# Minibinder mutations against GlcG

The target is the GlcG protein from Acetobacteraceae.

Target sequence: MVRPAHAAPVDGTLSLSHARAAAIAAERHAEHLSTQIVVTIVDGGGHILLTERMPGAQLASLELAHRKAISAVYYKRPSKAFEDALAGGKMAVLALPDAMPAGGGLPIVQGGIVIGAIGVSGGNNAQDQESAQAGLDALSIGDKTQ

Starting binder sequence: MEYKSADEMARAVLRDLEKNGIKSKRVRFRSLREIADFLMALKKYANVGVRADGNTLEVRVNFNGKRYRITLEVE

The two are predicted to dock like this:
């Protein structure tokens, strides 16, 4: 019988420990901006890995952060792309299911594959986008070969 | 009638449709951003499907087991 042990799966799945690192960095950036946010991180299937609400963040941000993350993982692009399209008069964006036309949702990419997303709400859309980007920057899970 | 928020407007429109037995309604907005905010709020309370048709949006709403149609447009 040939042993298959050395063909162990390579797992590109977003871990909870990576989600925590991203959330901490996003929250630190939000503090730097004097904002209080909710951060939600979903896996590649759109399932929540974590949600954290800073004290003082409005409760509406719970749903908003989640919708931004879902938009990013479903469409494999920043939720800001839809905000920009809407500002350019593209009404059809509003008919896209689960698209969220507000910055703050970013896909988490490893090896060219979207493995999850981060969503941030609590500041204005530009601030939320910055805090989400700070979360991504802390992960360093992109191209390991470089 | 002015509403203080998209959320207040969404709830008011749904209550009006349900209370008065209105199966369809046309609502006008000053901008696409206002429509986007209204739709986001509406989705918190109802199941919605959206289709763009020229310069209007046709929104099918399932709320409390009943189906409604809302047409959204910019003035």
């Amino acid at each position: 019988m040939v042993r298959p042990a050395h063909a162990a799966p390579v797992d590109g799945t977003l871990s909870l420990s990576h989600a925590r690192a991203a959330a901490i960095a996003a929250e630190r950036h939000a503090e730097h901006l004097s904002t209080q946010i909710v951060v939600t991180i979903v896996d590649g299937g759109g399932h929540i890995l974590l949600t954290e609400r800073m004290p003082g963040a409005q409760l509406a941000s719970l749903e908003l952060a989640h919708r931004k993350a879902i938009s990013a993982v479903y469409y494999k692009r920043p939720s800001k792309a839809f905000e920009d399209a809407l500002a350019g008069g593209k009404m059809a964006v509003l008919a896209l299911p689960d698209a969220m036309p507000a910055g703050g949702g970013l896909p988490i990419v490893q090896g060219g594959i979207v493995i999850g997303a981060i969503g941030v709400s609590g500041g204005n859309n530009a601030q939320d986008q910055e805090s989400a980007q700070a979360g991504l920057d802390a992960l360093s899970i992109g191209d390991k070969t470089q | 009638m002015e509403y203080k928020s998209a959320d207040e407007m969404a709830r008011a429109v749904l209550r009006d449709l349900e209370k008065n037995g209105i199966k369809s309604k046309r609502v006008r907005f000053r901008s696409l951003r206002e429509i986007a905010d209204f739709l986001m709020a509406l989705k918190k309370y109802a199941n919605v499907g959206v289709r763009a048709d020229g310069n209007t949006l046709e929104v099918r709403v399932n709320f409390n087991g009943k189906r409604y149609r809302i047409t959204l447009e910019v003035e």

Every structure and every effect described here comes from comparing computed predictions, and none has been measured.

Variant 1. The predicted effect of Leu57Tyr on binding, judged against the starting design, is a large reduction. Leu57, on the binder's third strand, rests against the target's Met91 and Leu94, and with tyrosine there the binder can no longer be placed on the target with confidence. Tyrosine is longer and more rigid than leucine and ends in a polar hydroxyl, so it probably fits this hydrophobic patch poorly. Leu57 stays.

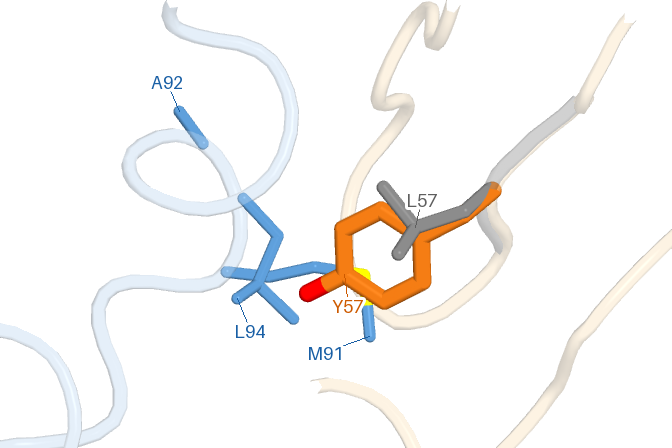
Leu57Tyr overlaid on the earlier design's pose near the target's Met91, Ala92 and Leu94, with the old side chain in gray, the new one in orange and target residues in blue. The close-ups each come from a single predicted structure, whose polar contacts are dashed; the text follows the consensus of the predictions, so the two can differ.

Variant 2. The Lys43Gln variant's predicted affinity sinks far below that of the starting design. Lys43, on the binder's second helix, only grazes the target's Arg67, yet glutamine leaves the model without a reliable binding position. Removing a positive charge next to an arginine might seem harmless or even helpful, and this light contact does not explain the loss.

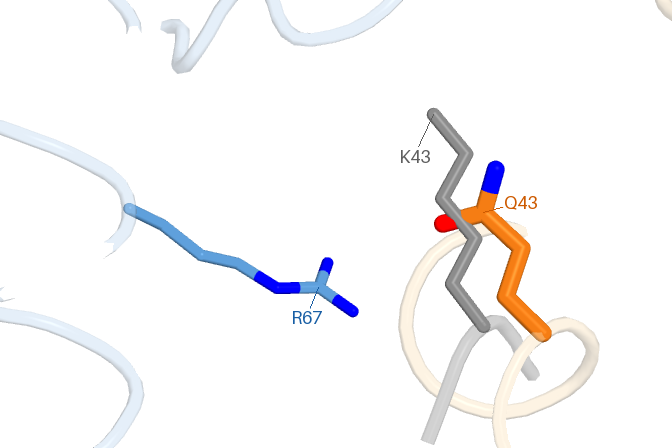
Lys43Gln, with the target's Arg67.

Variant 3. Modelled binding of the target deteriorates sharply after Lys43Ala. The slight contact with the target's Arg67 again gives way to an uncertain placement of the whole binder. Alanine suits a helix well, so poor helix formation is an unlikely cause. With both a polar and a small nonpolar replacement faring badly, something about lysine itself, perhaps its length or charge, appears to matter.

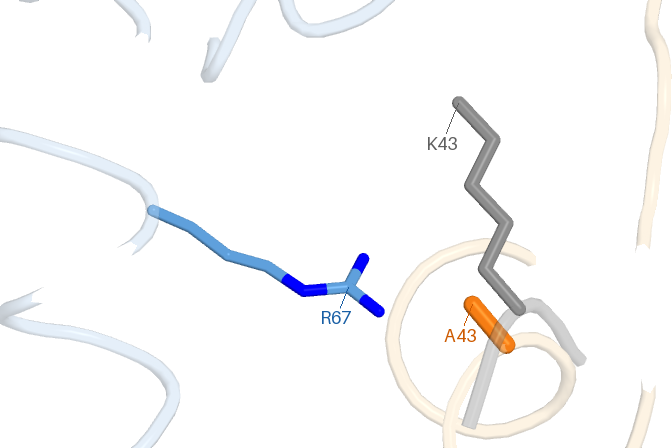
Lys43Ala, with the target's Arg67.

Variant 4. Taken as a pair, Lys44Ser/Ala52Val is expected to make the binder hold the target far less tightly than the starting design does. The binder's Lys44, on the second helix, brushes the target's Glu63, while its Ala52, on the second strand, sits against the target's Ala92. The variant has no dependable docked arrangement. Serine gives up a possible charge attraction and valine may crowd a close alanine-to-alanine fit, but either mutation could be responsible.

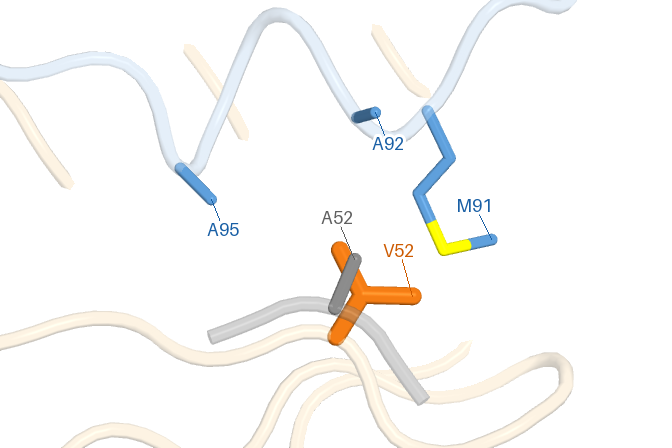
Ala52Val, with the target's Met91, Ala92 and Ala95.

Variant 5. Computed binding affinity following Lys43Gln/Leu57Ala turns out much lower. Before the change, binder position 43 lies lightly against the target's Arg67 and position 57 covers its Met91 and Leu94; afterwards, the model cannot settle where the binder sits. Alanine is probably too short to cover that patch. However, Lys43Gln causes a large loss by itself, so this result says little about position 57.

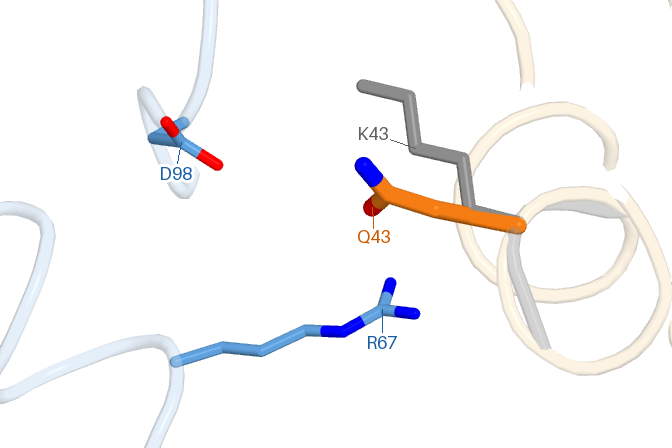
Lys43Gln overlaid on the earlier design's pose, with the target's Arg67 and Asp98.

Variant 6. The effect of Leu39Ile/Arg51Ser, judged against the starting design, is a steep reduction in predicted binding. Both binder residues make only marginal contact, Leu39 on the second helix with the target's Leu94 and Arg51 on the second strand with its Ala95. Even so, the variant's position on the target becomes uncertain. Isoleucine branches closer to the backbone than leucine and may disturb the helix's packing, but the contacts do not account for a loss this large. The starting design remains the best so far.

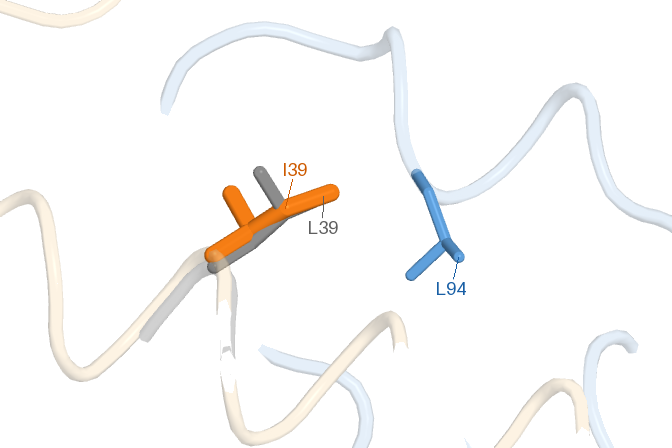
Leu39Ile overlaid on the earlier design's pose, with the target's Leu94.

Variant 7. The Lys44Ile/Val50Ala variant's predicted affinity rises above that of the starting design. At binder position 44, a glancing contact with the target's Glu63 becomes a glancing contact with its Arg67. Position 50, on the second strand, stays against the target's Ala95 despite the smaller side chain. Elsewhere, the binder's Ala36 loosens from the target's Leu94, and its Met40 from the target's Leu64.

These contacts offer no clear reason for the gain. A hydrophobic side chain at 44 may suit the nearby target helix better than a charged one, though the two mutations cannot be separated here. Both are carried forward in the new best design so far.

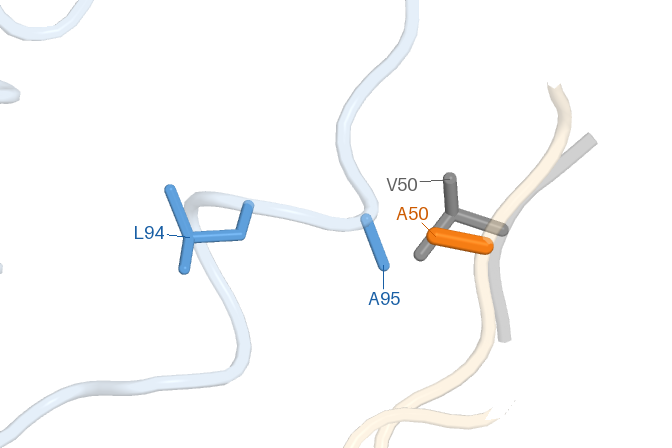
Val50Ala, with the target's Leu94 and Ala95.

Variant 8. After Lys43Ala/Ile44Thr, modelled binding deteriorates greatly relative to the best design so far. These neighbouring binder residues both skim the target's Arg67, and once they are replaced no trustworthy complex emerges. Threonine keeps isoleucine's branching but is smaller and more polar. Since Lys43Ala alone was very damaging in the starting design, threonine need not be the cause.

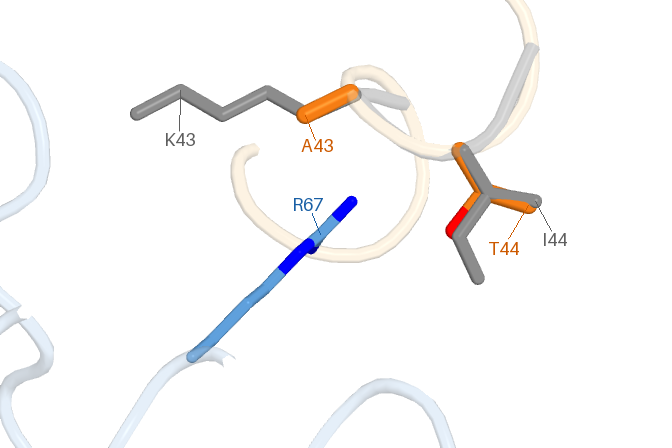
Lys43Ala/Ile44Thr overlaid on the earlier design's pose, with the target's Arg67.

Variant 9. With Lys43Ser/Arg51Ala, the binder is expected to hold the target much less tightly than the best design so far. Two long, positively charged binder side chains become short ones, at sites that lightly meet the target's Arg67 and Ala95 respectively, and the placement becomes unreliable. This agrees with the earlier sensitivity of Lys43, although Arg51Ala may contribute too.

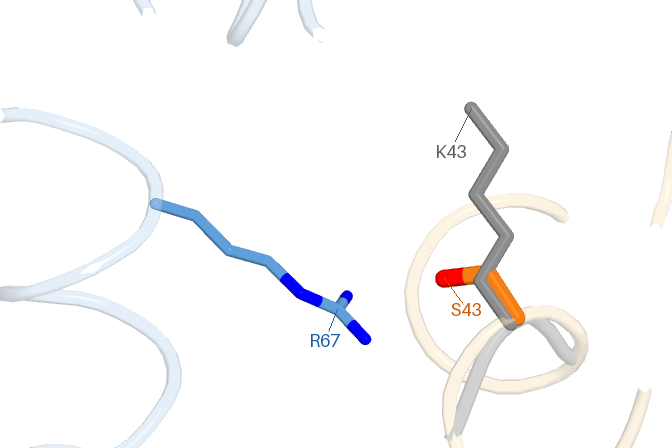
Lys43Ser overlaid on the earlier design's pose, with the target's Arg67.

Variant 10. Predicted binding affinity following Ala50Val/Arg51Lys turns out higher than that of the best design so far. The contacts hardly change: binder position 50 still rests on the target's Ala95, and position 51 still just reaches it. Valine favors a strand and offers more hydrophobic surface than alanine, while lysine keeps arginine's charge, and either could contribute.

Both mutations are carried forward, so the best design so far differs from the start only by Lys44Ile/Arg51Lys. The return of valine suggests that Val50Ala was not needed for the earlier gain.

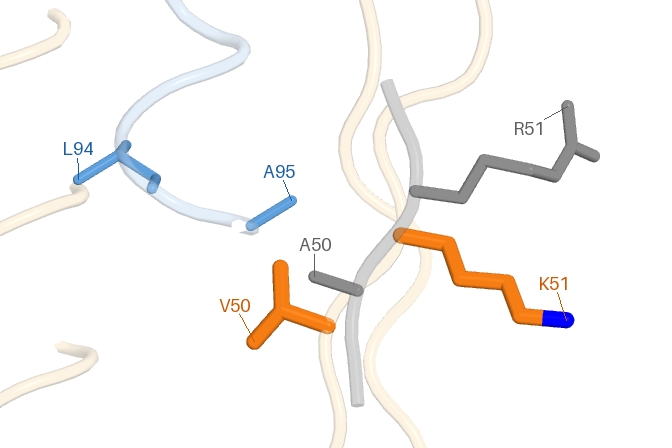
Ala50Val/Arg51Lys, with the target's Leu94 and Ala95.

Variant 11. The computed effect of Ala36Leu/Lys51Leu on binding is a large reduction from the best design so far. Ala36, on the binder's second helix, lies just within reach of the target's Leu86, Leu94 and Pro101, and the binder's Lys51 grazes the target's Ala95. With both leucines, the model finds no convincing way to seat the binder. The hydrophobic surroundings of position 36 look inviting, but there may be room only for a small side chain. The lost charge at 51 is another possible cause.

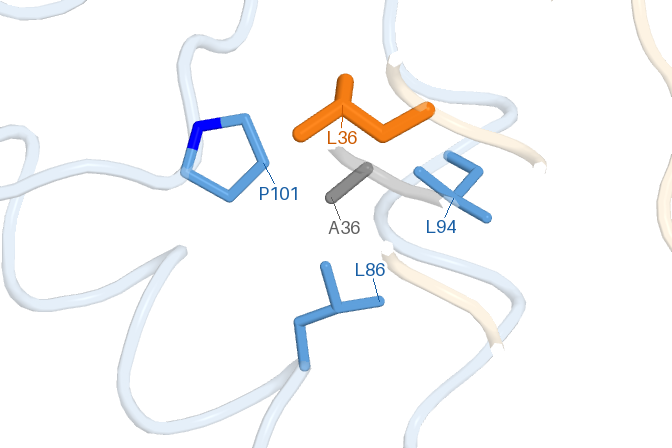
Ala36Leu, with the target's Leu86, Leu94 and Pro101.

Variant 12. The Arg33His/Asn55Gly variant's predicted affinity falls well short of the best design so far. Arg33, on the binder's second helix, forms a hydrogen bond to the backbone of the target's Pro101, whereas histidine makes no lasting contact with the target. Binder position 55, in a loop, brushes the target's Met91 as either asparagine or glycine, and the binder's Val50 gains contact with the target's Leu94. The likeliest explanation is that histidine is too short to make the hydrogen bond, although added loop flexibility from glycine cannot be excluded.

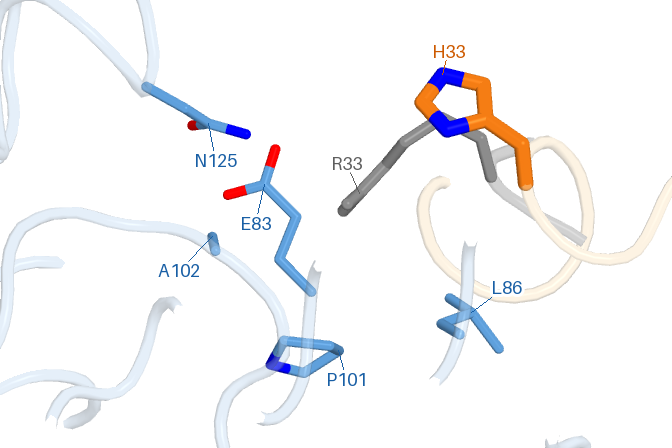
Arg33His, with the target's Glu83, Leu86, Pro101, Ala102 and Asn125.

Variant 13. Modelled binding of the target improves after Ala41Met. Ala41, on the binder's second helix, has no consistent contact with the target, while methionine reaches the edge of the target's Ala60 and Leu64. The binder's Ile44 also settles against the target's Ala60. A long, flexible, nonpolar side chain probably extends the hydrophobic contact along this target helix and helps seat its neighbour. This is a single mutation, so the gain can be assigned to it, and Met41 joins the best design so far.

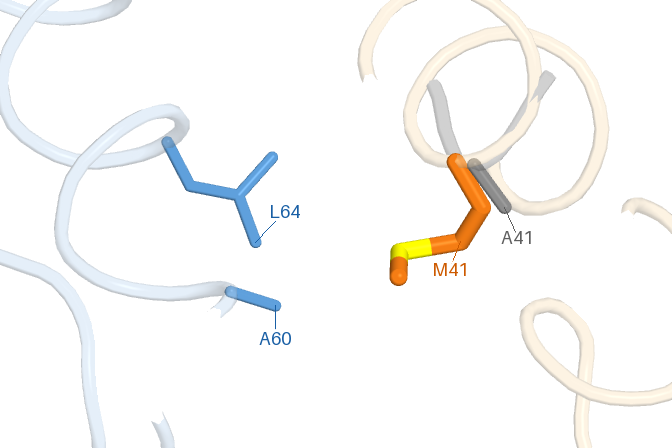
Ala41Met, with the target's Ala60 and Leu64.

Variant 14. The Asp7Glu/Ser31Asn variant is expected to bind the target about as tightly as the best design so far. On the binder's first helix, the longer Glu7 just reaches the target's Ala60, which Asp7 does not. Binder position 31, in a loop, makes no sustained contact as either serine or asparagine, and the binder's Met41 presses more closely on the target's Leu64. These conservative changes at the margin seem to add little, and neither is kept.

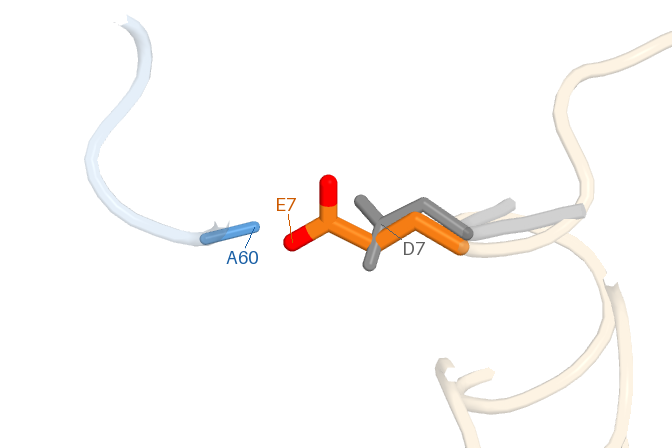
Asp7Glu, with the target's Ala60.

Variant 15. Predicted binding affinity following Ala36Glu turns out far lower than that of the best design so far. Glutamate presses against the target's Leu86, Leu94 and Pro101, which alanine only skirts. At the same time, the binder's Arg33 loses its hydrogen bond to the target's Pro101 backbone, and the binder's Met40 loses contact with the target's Ala102.

More contact at one position can therefore come at the expense of its neighbours. Burying a charge among nonpolar residues is probably costly, and the extra bulk may push the helix out of place. Crowding would also fit the result of the variant containing Ala36Leu.

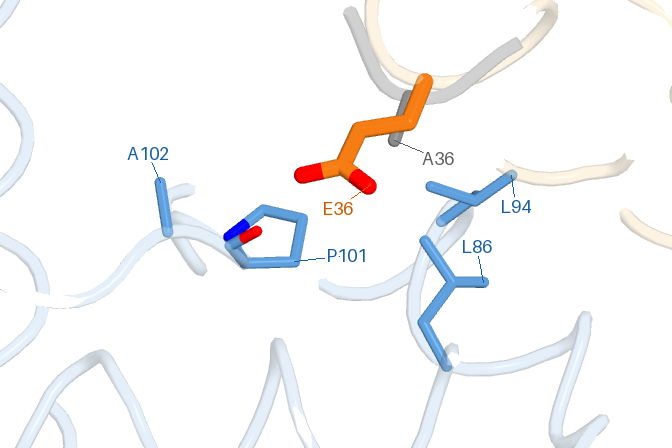
Ala36Glu, with the target's Leu86, Leu94, Pro101 and Ala102.

Variant 16. The effect of Lys43Gly/Ile44Thr on modelled binding is a severe reduction. In the best design so far, the backbone of the binder's Lys43 forms a hydrogen bond with the target's Arg67, and Ile44 nestles against the target's Ala60, Glu63 and Leu64. The variant cannot be docked with any certainty. Glycine could in principle make the same backbone bond, but it lacks whatever the lysine side chain supplies and may also loosen the helix. Threonine offers less hydrophobic surface than isoleucine, so both changes could play a part.

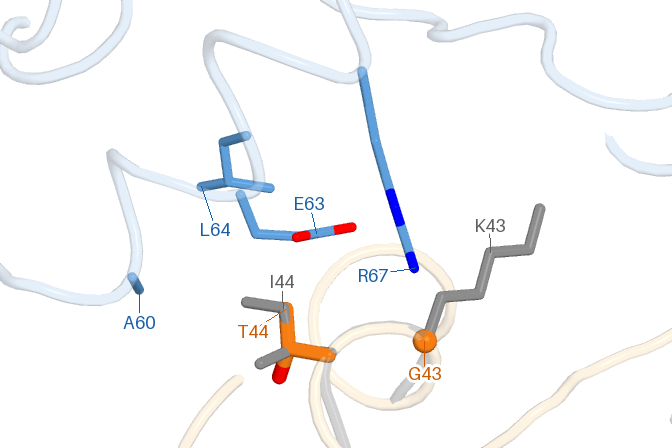
Lys43Gly/Ile44Thr overlaid on the earlier design's pose, with the target's Ala60, Glu63, Leu64 and Arg67.

Variant 17. The Met40Phe/Leu57Val variant's computed affinity drops far below that of the best design so far. The binder's Met40 lies against the target's Met100 and Ala102; phenylalanine keeps Met100, loses Ala102 and leans into Glu63, Leu64 and Arg67. At binder position 57, valine keeps the target's Met91 but no longer reaches its Leu94, while the binder's Ala52 picks up contact with Met91.

The binder's Lys43 also loses its backbone hydrogen bond, and its Ile44 comes away from the target's Ala60 and Leu64. The rigid ring may displace these neighbours while valine leaves a gap on the other side of the site, but their shares of the loss are unknown.

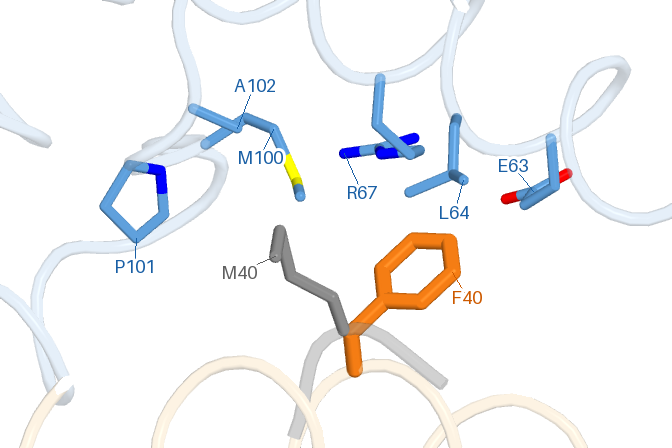
Met40Phe, with the target's Glu63, Leu64, Arg67, Met100, Pro101 and Ala102.

Variant 18. Binding of the target is predicted to deteriorate heavily after Ile35Pro/Ile44Asn. The binder's Ile35 rests on the target's Leu94 and its Ile44 on the target's Ala60, Glu63 and Leu64, and without them no reliable bound structure is obtained. Proline is likely to disrupt the second helix, and asparagine puts a polar group on a largely hydrophobic patch. Either might be enough, and neither is kept.

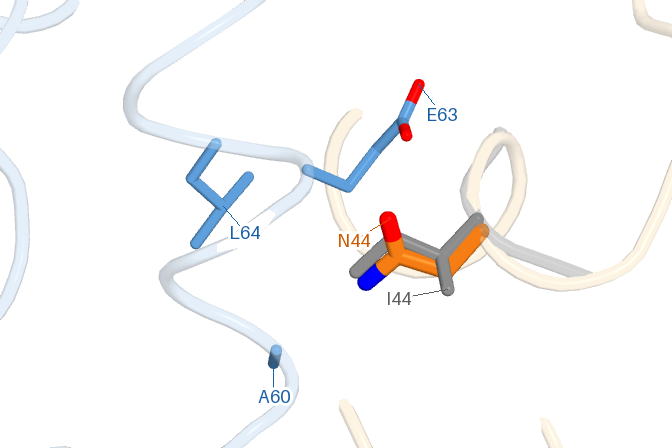
Ile44Asn overlaid on the earlier design's pose, with the target's Ala60, Glu63 and Leu64.

The best design overall is variant 13, which differs from the start by Ala41Met/Lys44Ile/Arg51Lys. It is predicted to bind far better than the starting design, and its interface is modelled with confidence.

Final binder sequence: MEYKSADEMARAVLRDLEKNGIKSKRVRFRSLREIADFLMMLKIYANVGVKADGNTLEVRVNFNGKRYRITLEVE

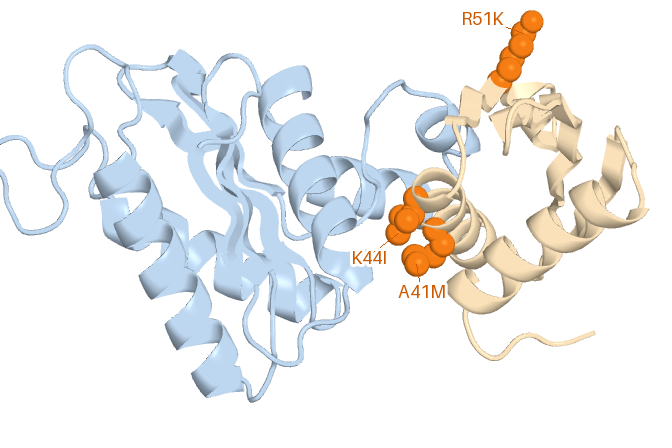
The whole final complex, with the target in pale blue, the binder in pale orange and the side chains that differ from the start as orange spheres.

The predictions favor a mostly hydrophobic interface carried by the binder's second helix and supported by its strands. On one side, the binder's Leu32 covers the target's Leu86, Gly89 and Met91, and its Ile35 and Leu39 meet the target's Leu94. From the strands, Val50 rests on the target's Ala95, and Leu57 spans the target's Met91 and Leu94. Medium-sized aliphatic side chains appear to suit this surface, with leucine preferred over tyrosine at 57.

On the other side, the predictions favor flexible methionine at binder position 40, against the target's Met100 and Ala102, and nonpolar side chains at 41 and 44, facing the target's Ala60 and Leu64. Met41 is the only gain shown by a single mutation, while Ile44 and Lys51 each arrived with a partner. Two hydrogen bonds complete the interface, one from the binder's Arg33 to the backbone of the target's Pro101, and one between the backbone of the binder's Lys43 and the target's Arg67.

The predictions argue most directly against replacing the binder's Lys43, even though its contacts do not fully explain why, and against glutamate at 36 or tyrosine at 57. On the weaker evidence of paired mutations, they also favor keeping position 36 small and position 51 long and positively charged, and avoiding a shorter side chain at 33 or 57, an aromatic ring at 40, a small polar residue at 44, or proline within the binding helix.